Side-chain swaps in a minibinder for a DUF4365 protein

The target is a DUF4365 domain-containing protein from a Chloroflexota bacterium.

Target sequence: MADASADRALSFVVEQLAQRDLMLFRPIGTSMEVDLAVRGGDGRYVEVRVRSAADGTRTFEVPRLRDRPNLFIVGVVWDGGAPSESWVLPAHVFDRFADGAPNGPRTLDLDADEAEPLGERLAVYKDRWALIAEFSKFHSTLSDPLALQVPLAMG

Starting binder: MSERERLEYALRLFARILEIIRRMRRARGGGEEDRVIAQAYIEYALYYIAEYADDREERRELERFFKALLRGEDAEEVYREFLEYYRRRLR

Folding the sequences together gives this model.
Amino acid sequence: MADASADRALSFVVEQLAQRDLMLFRPIGTSMEVDLAVRGGDGRYVEVRVRSAADGTRTFEVPRLRDRPNLFIVGVVWDGGAPSESWVLPAHVFDRFADGAPNGPRTLDLDADEAEPLGERLAVYKDRWALIAEFSKFHSTLSDPLALQVPLAMG
Amino acid sequence: MSERERLEYALRLFARILEIIRRMRRARGGGEEDRVIAQAYIEYALYYIAEYADDREERRELERFFKALLRGEDAEEVYREFLEYYRRRLR
């Protein structure tokens, strides 16, 4: 658990999210397998699980994935000890493309398939911190159907 | 999830997608990030519907709206149709 690259990956992700003025929380305990929580304006949370790519690879491993609509897997790829890529993946995307049994370890290798590398197929998620930021802006105040009639009136 | 909760969540996703599309159109320089974000949200909405819709009719009806967005249909018109569907189901 106290892997130096894992600590650096988490610190990097915290820095990126903090730059977007997001309210960040570290969960106490590990029962939810979540590294960070981002509180939305409506009090709901976006959950983030951070994975550091194995040294010299673009491969992310998750020991056990419990897919939830509000969960993102954020993978950090390294070059010369510095973060070179970040992959902001909704958990269901990770689940769909990762190898492994549903109740066991899952592995997502961005370099899989030389002809159509997975990283190219998933390029929309590369460095896409805005997915978390925009998703965290969901508002619970939308429980009133009439409030939804003019979501972008002030465009 | 109750039907109200599912429909409200789908409507929130749609409203958010519409906001991003409107922002993209105002950008005048392409809005590439917003285009990518909107497409990712549409795909997420289709995932949500496939996993959480209670029956085939609900799934088909909800998917129709988001698939129309993915095809590039007029987002404002599709939104008005979605609001009519939403109100009809939750009266």

All structures and binding effects here are computed, not measured.

1. Suppose we swap Tyr41 to Met in the binder's second helix. Is that an upgrade? Prediction: yes, a large one. Tyr41 hydrogen-bonds to the backbone of target Glu134 and Phe135, while Met41 nestles against target Leu131 and Phe135 in a shifted pose. A flexible, nonpolar chain probably fits this greasy patch better than a rigid ring. This design becomes the template for further swaps.

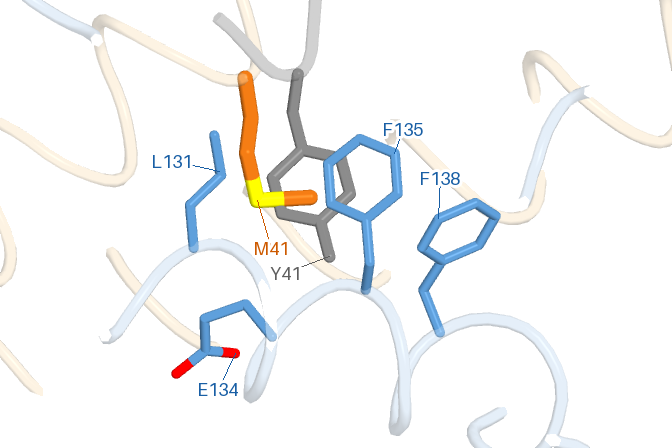
Tyr41 to Met near target Leu131, Glu134, Phe135 and Phe138, with the old side chain gray, the new one orange and target residues blue. Only one of the repeated predictions is pictured each time, with dashes for its possible hydrogen bonds; a bond that most other predictions lack is treated as absent in the text.

2. Could Glu51 to Val and Tyr52 to Lys tighten the hold? Prediction: no, a much looser hold. These second-helix residues hydrogen-bond to target His92 and Asp67, respectively, and neither replacement keeps a steady contact. Losing those bonds may be the cost, though the swaps cannot be judged separately.

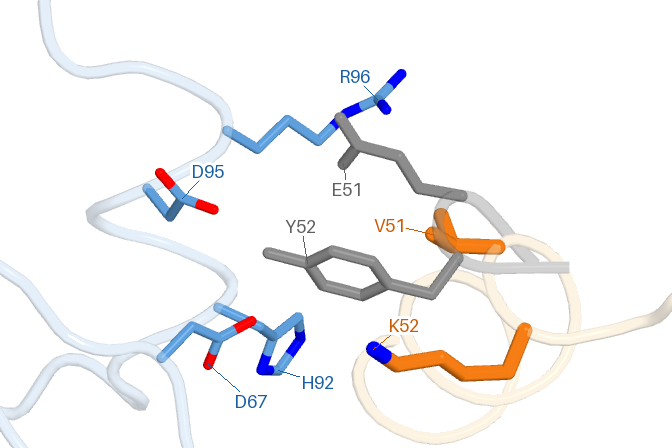
Glu51 to Val and Tyr52 to Lys near target Asp67 and His92.

3. With Arg16 to Tyr, Met24 to Ala and Ala40 to Val, would the binder hold on more firmly? Prediction: yes, more firmly. In the first helix, Tyr16 trades a salt bridge with target Glu134 for hydrogen bonds to its side chain and backbone, still lying against Lys137 and Phe138. Position 24 makes no lasting contact, and Val40 touches target Tyr125 and Leu131, as alanine does. All three swaps enter the template together.

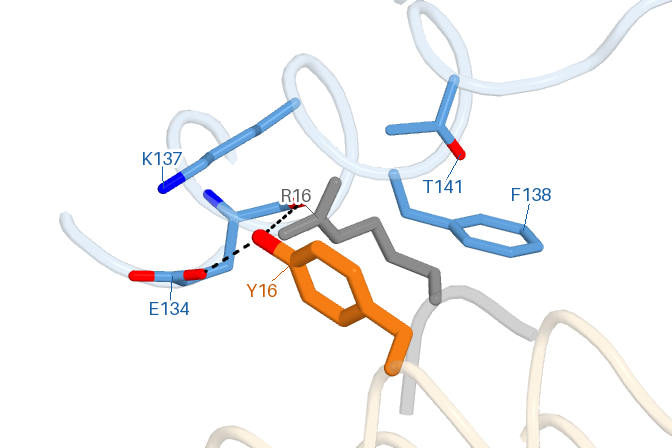
Arg16 to Tyr near target Glu134, Lys137 and Phe138.

4. Would Glu33 to Lys strengthen the grip? Prediction: no, it weakens it greatly. Glu33, in the second helix, forms a salt bridge with target Arg128. Lysine carries the same charge as arginine and finds no steady partner, which likely explains the drop.

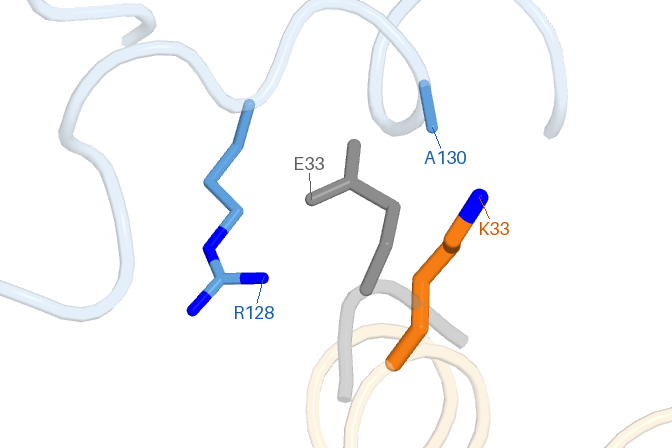
Glu33 to Lys near target Arg128 and Ala130.

5. Is binding worse or better with Leu13 to Ile? Prediction: much worse. Both isomers touch target Phe138 from the first helix, so the contacts offer little explanation. The pose shifts, perhaps because isoleucine branches closer to the backbone.

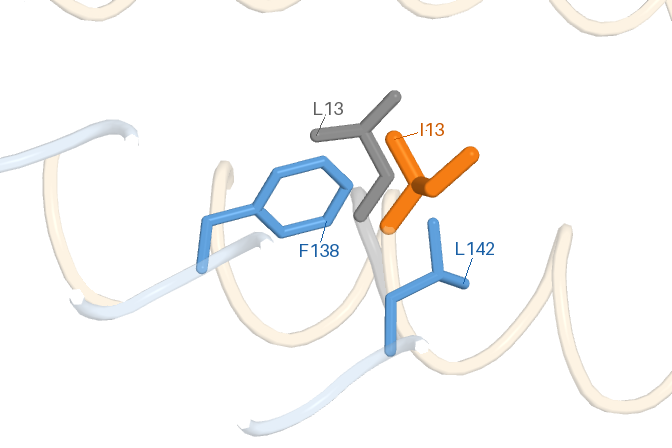
Leu13 to Ile near target Phe138 and Leu142.

6. Is Tyr16 to Arg enhancing, neutral or detrimental for affinity? Prediction: strongly detrimental. Arginine regains the salt bridge to target Glu134, but loses the backbone hydrogen bond and the Phe138 contact, and puts positive charge beside target Lys137. This lone reversal suggests that Tyr16 contributes to the gain in design 3.

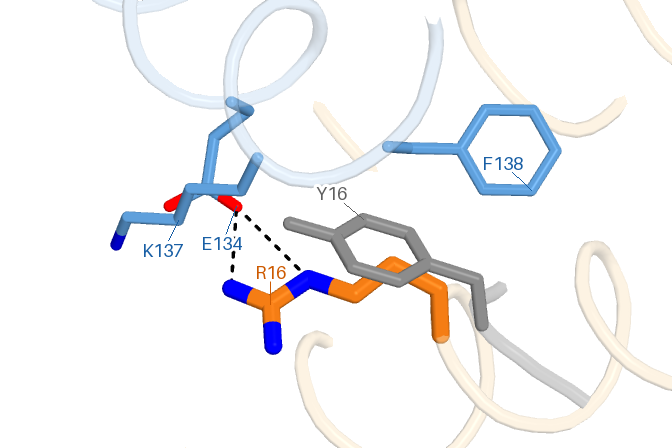
Tyr16 to Arg near target Glu134, Lys137 and Phe138.

7. Suppose we combine Met1 to Val, Leu13 to Trp and Arg23 to Tyr. An upgrade? Prediction: no, a steep downgrade. Bulky Trp13 leaves target Phe138 and only grazes Leu142. Tyr23 reaches Phe138 from the first helix but gives up the salt bridge to target Glu134. Either loss could matter, while the terminal Met1 has little contact to lose.

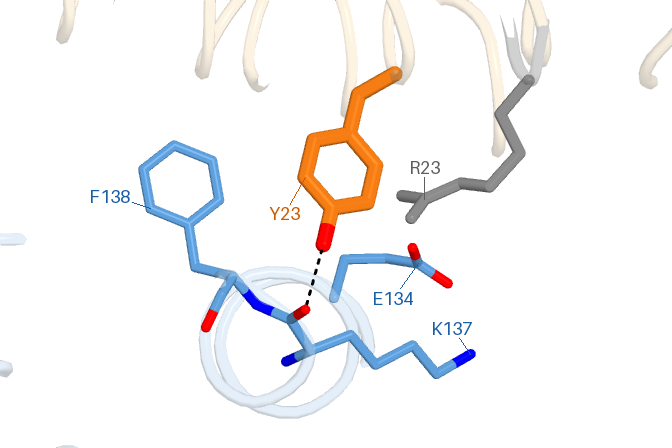
Arg23 to Tyr near target Glu134, Lys137 and Phe138, with the old binder laid onto the new pose.

8. Could Arg23 to Lys, Glu33 to Asp and Met41 to Phe give a tighter hold? Prediction: no, a looser one. Asp33 keeps the salt bridge to target Arg128, but Lys23 only brushes Glu134. Phe41 retains target Phe135 and Phe138 and adds Glu134. The lost salt bridge at 23 or the return of a ring at 41 may be responsible.

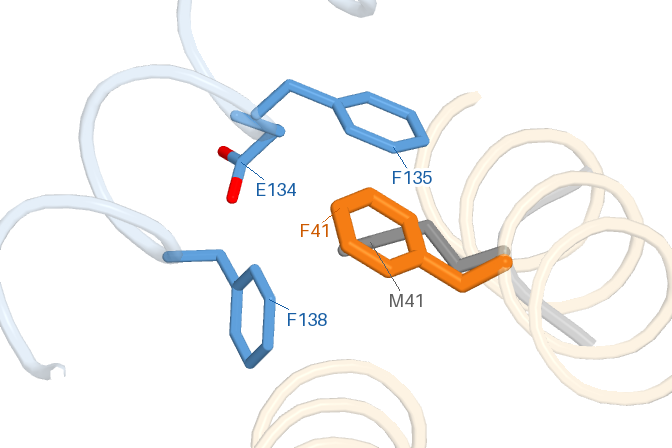
Met41 to Phe near target Glu134, Phe135 and Phe138.

9. Given Leu13 to Met and Tyr44 to Asp, would the binder attach more firmly? Prediction: no, far less firmly. Met13 slips off target Phe138. In the second helix, Tyr44 covers target Pro69, His92 and Phe135, whereas Asp44 offers just a hydrogen bond to His92. A small charged group seems ill suited to that largely nonpolar surface, though both swaps remove packing.

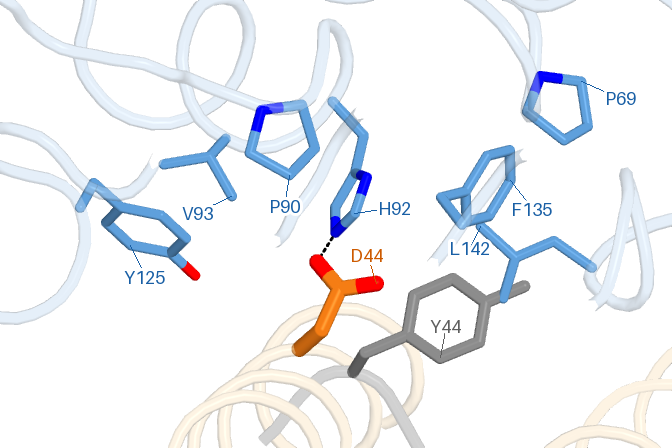
Tyr44 to Asp near target Pro69, His92 and Phe135.

10. Would Tyr9 to Trp, Tyr16 to Lys and Tyr52 to Asn strengthen the grip? Prediction: no, they weaken it. Trp9 loses the first helix's tyrosine contacts with target Phe138 and Leu142. Lys16 still meets Phe138 but drops the hydrogen bonds to Glu134, and Asn52 sheds only glancing contacts. The first two swaps are the likelier causes.

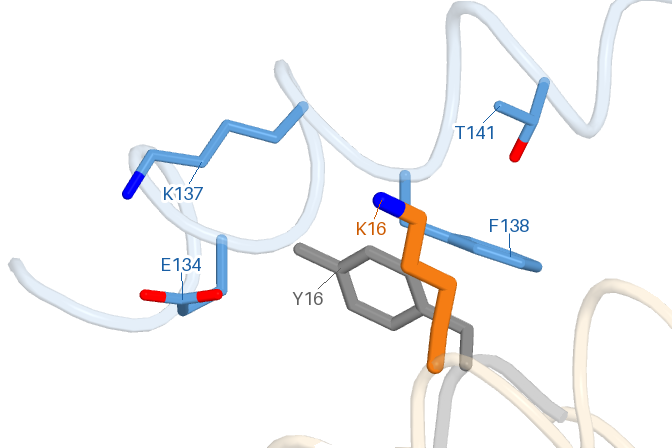
Tyr16 to Lys near target Glu134, Lys137 and Phe138.

11. Is binding worse or better with Tyr47 to Gln? Prediction: worse. Tyr47, in the second helix, hydrogen-bonds to target Asp67 and leans on His92. Glutamine bonds to both and also reaches Pro69, so the contacts do not explain the result. The ring's broad face may be worth more than an extra hydrogen bond.

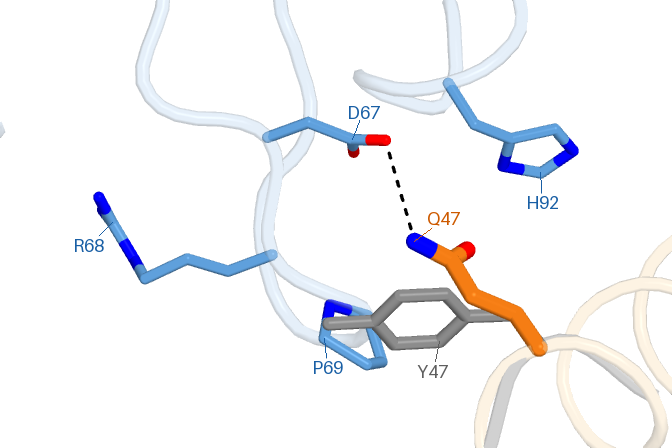
Tyr47 to Gln near target Asp67, Pro69 and His92, with the old binder laid onto the new pose.

12. Taken together, are Ile20 to Thr, Glu33 to Ala and Tyr47 to Leu enhancing, neutral or detrimental? Prediction: strongly detrimental, with no reliable binding pose, so the new contacts are unknown. Alanine cannot form the salt bridge to target Arg128, nor leucine the hydrogen bond to Asp67, and both plausibly matter. The template's Ile20 merely skims target Glu134.

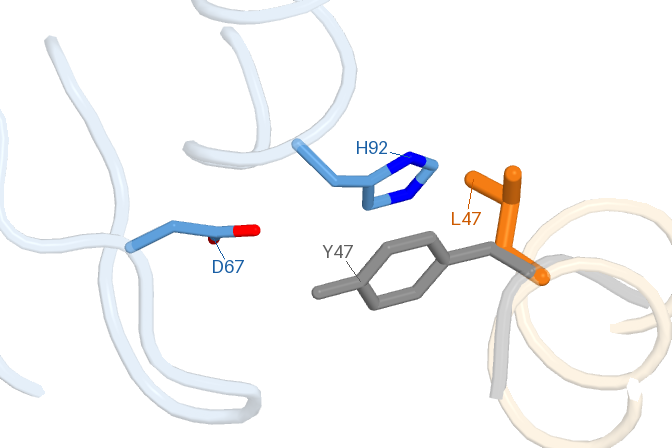
Tyr47 to Leu near target Asp67 and His92, with the variant laid onto the template's pose.

13. Suppose we swap Glu8 to Gln and Tyr44 to Phe. Is that an upgrade? Prediction: yes, an upgrade. Phe44 keeps target Pro69, His92 and Phe135, and the shifted pose brings binder Tyr48 against Pro69. Gln8, in the first helix, newly grazes target Leu152. Shedding the hydroxyl may suit the nonpolar surface at 44, but neither swap is tested alone. Both join the template.

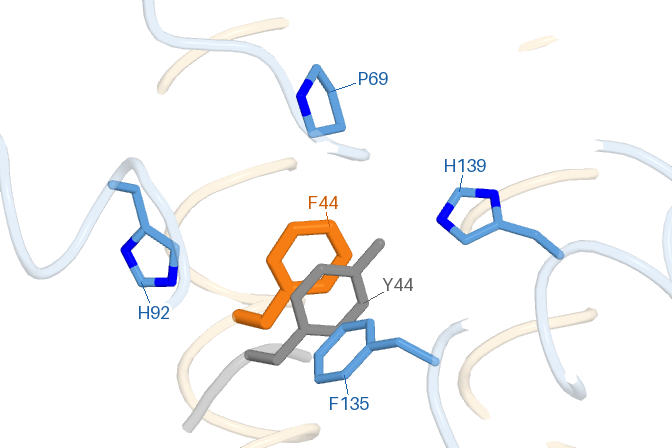
Tyr44 to Phe near target Pro69, His92 and Phe135.

14. Could Phe44 to Ile and Leu90 to Glu tighten the hold? Prediction: no, a far looser hold. Ile44 keeps the ring's three partners and adds target Pro90. In the fourth helix, Glu90 abandons leucine's nonpolar contact with target Leu152. The new charge or the missing ring could be to blame.

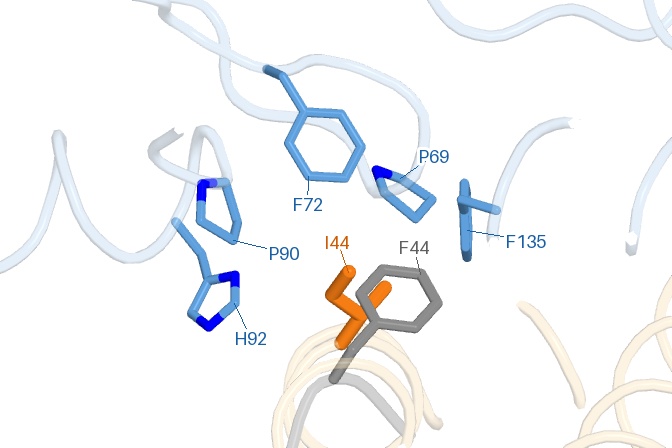
Phe44 to Ile near target Pro69, Pro90, His92 and Phe135.

15. With Phe44 to Ile alone, would the binder hold on more firmly? Prediction: no, much less firmly. Here isoleucine touches target Pro90, His92 and Phe135 but misses Pro69. This swap is costly even with binder Leu90 intact, suggesting that the site favors a flat aromatic ring over a branched chain.

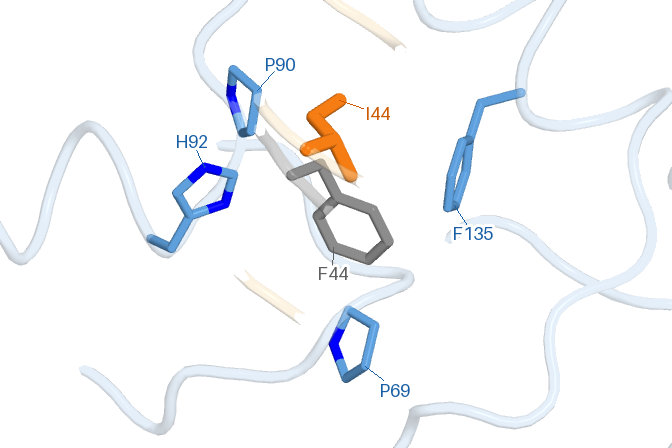
Phe44 to Ile near target Pro69, Pro90, His92 and Phe135.

16. Would Tyr47 to Glu strengthen the grip? Prediction: no, it weakens it sharply. Glutamate still touches target His92, but the hydrogen bond to Asp67 gives way to two neighboring negative charges. Repulsion may be why this costs more than neutral glutamine does in design 11.

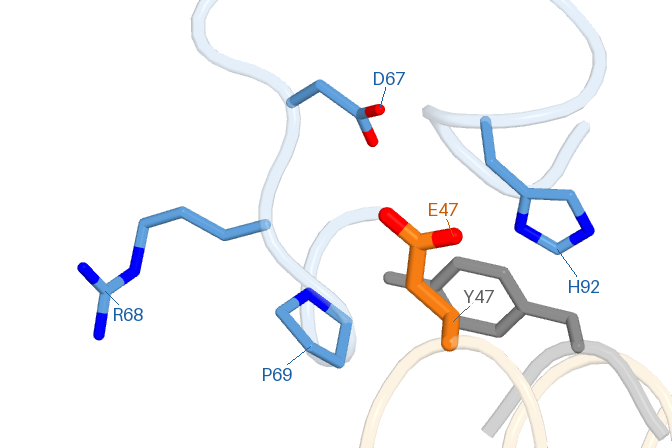
Tyr47 to Glu near target Asp67 and His92.

17. Is binding worse or better with Gln8 to Glu, Tyr16 to Arg and Met41 to Tyr? Prediction: much worse. Arg16 again sits near target Lys137 and loses the backbone bond to Glu134. Tyr41 bonds to the backbone of target Leu131 and Phe135 but leaves Phe138, while position 8 stays marginal. The outcome agrees with designs 1 and 6, which isolate positions 41 and 16.

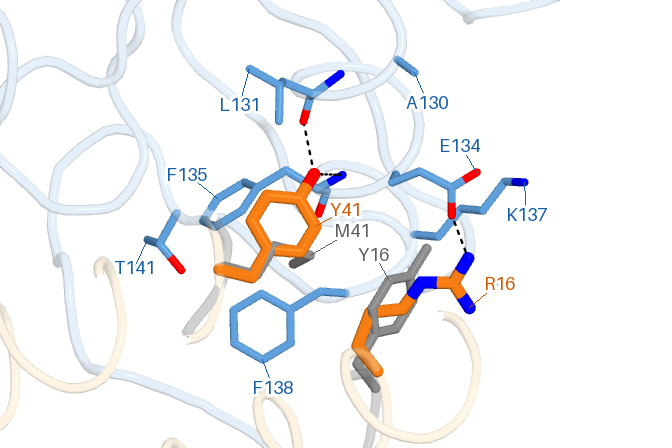
Tyr16 to Arg and Met41 to Tyr near target Leu131, Glu134, Phe135, Lys137 and Phe138.

18. Is pairing Arg12 to Phe with Tyr86 to Lys enhancing, neutral or detrimental? Prediction: strongly detrimental. From the first helix, Arg12 hydrogen-bonds to the backbone of target Leu142 and Ala147, which phenylalanine's ring cannot do. In the fourth helix, Lys86 loses tyrosine's contacts with target Val150 and Leu152. Either loss may drive the decline.

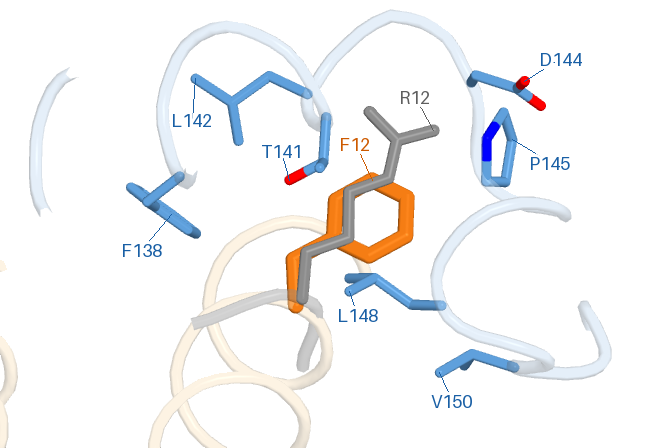
Arg12 to Phe near target Leu142 and Leu148.

The best overall is design 13, predicted to bind far better than the start, with a confidently modelled interface. It carries Glu8 to Gln, Arg16 to Tyr, Met24 to Ala, Ala40 to Val, Tyr41 to Met and Tyr44 to Phe.

Final binder: MSERERLQYALRLFAYILEIIRRARRARGGGEEDRVIAQVMIEFALYYIAEYADDREERRELERFFKALLRGEDAEEVYREFLEYYRRRLR

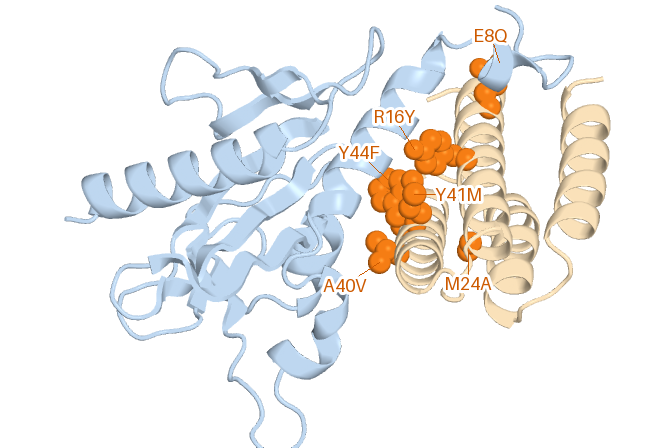
The final complex, with the target pale blue, the binder pale orange and side chains that differ from the start as orange spheres.

What does this target want? The predictions favor nonpolar packing around its Phe135 and Phe138: flexible methionine at binder position 41, leucine at 13 and an aromatic ring at 44 that also covers target Pro69 and His92. They favor tyrosines at 16 and 47, which pair a ring with hydrogen bonds to target Glu134 and Asp67, and an acidic side chain at 33 facing target Arg128. Binder Tyr9, Arg12, Arg23, Tyr86 and Leu90 also look worth keeping, though they change only alongside other swaps.

The predictions disfavor like charges beside target Asp67, Arg128 or Lys137, isoleucine at binder positions 13 and 44, and tyrosine at 41, even though its hydroxyl makes hydrogen bonds.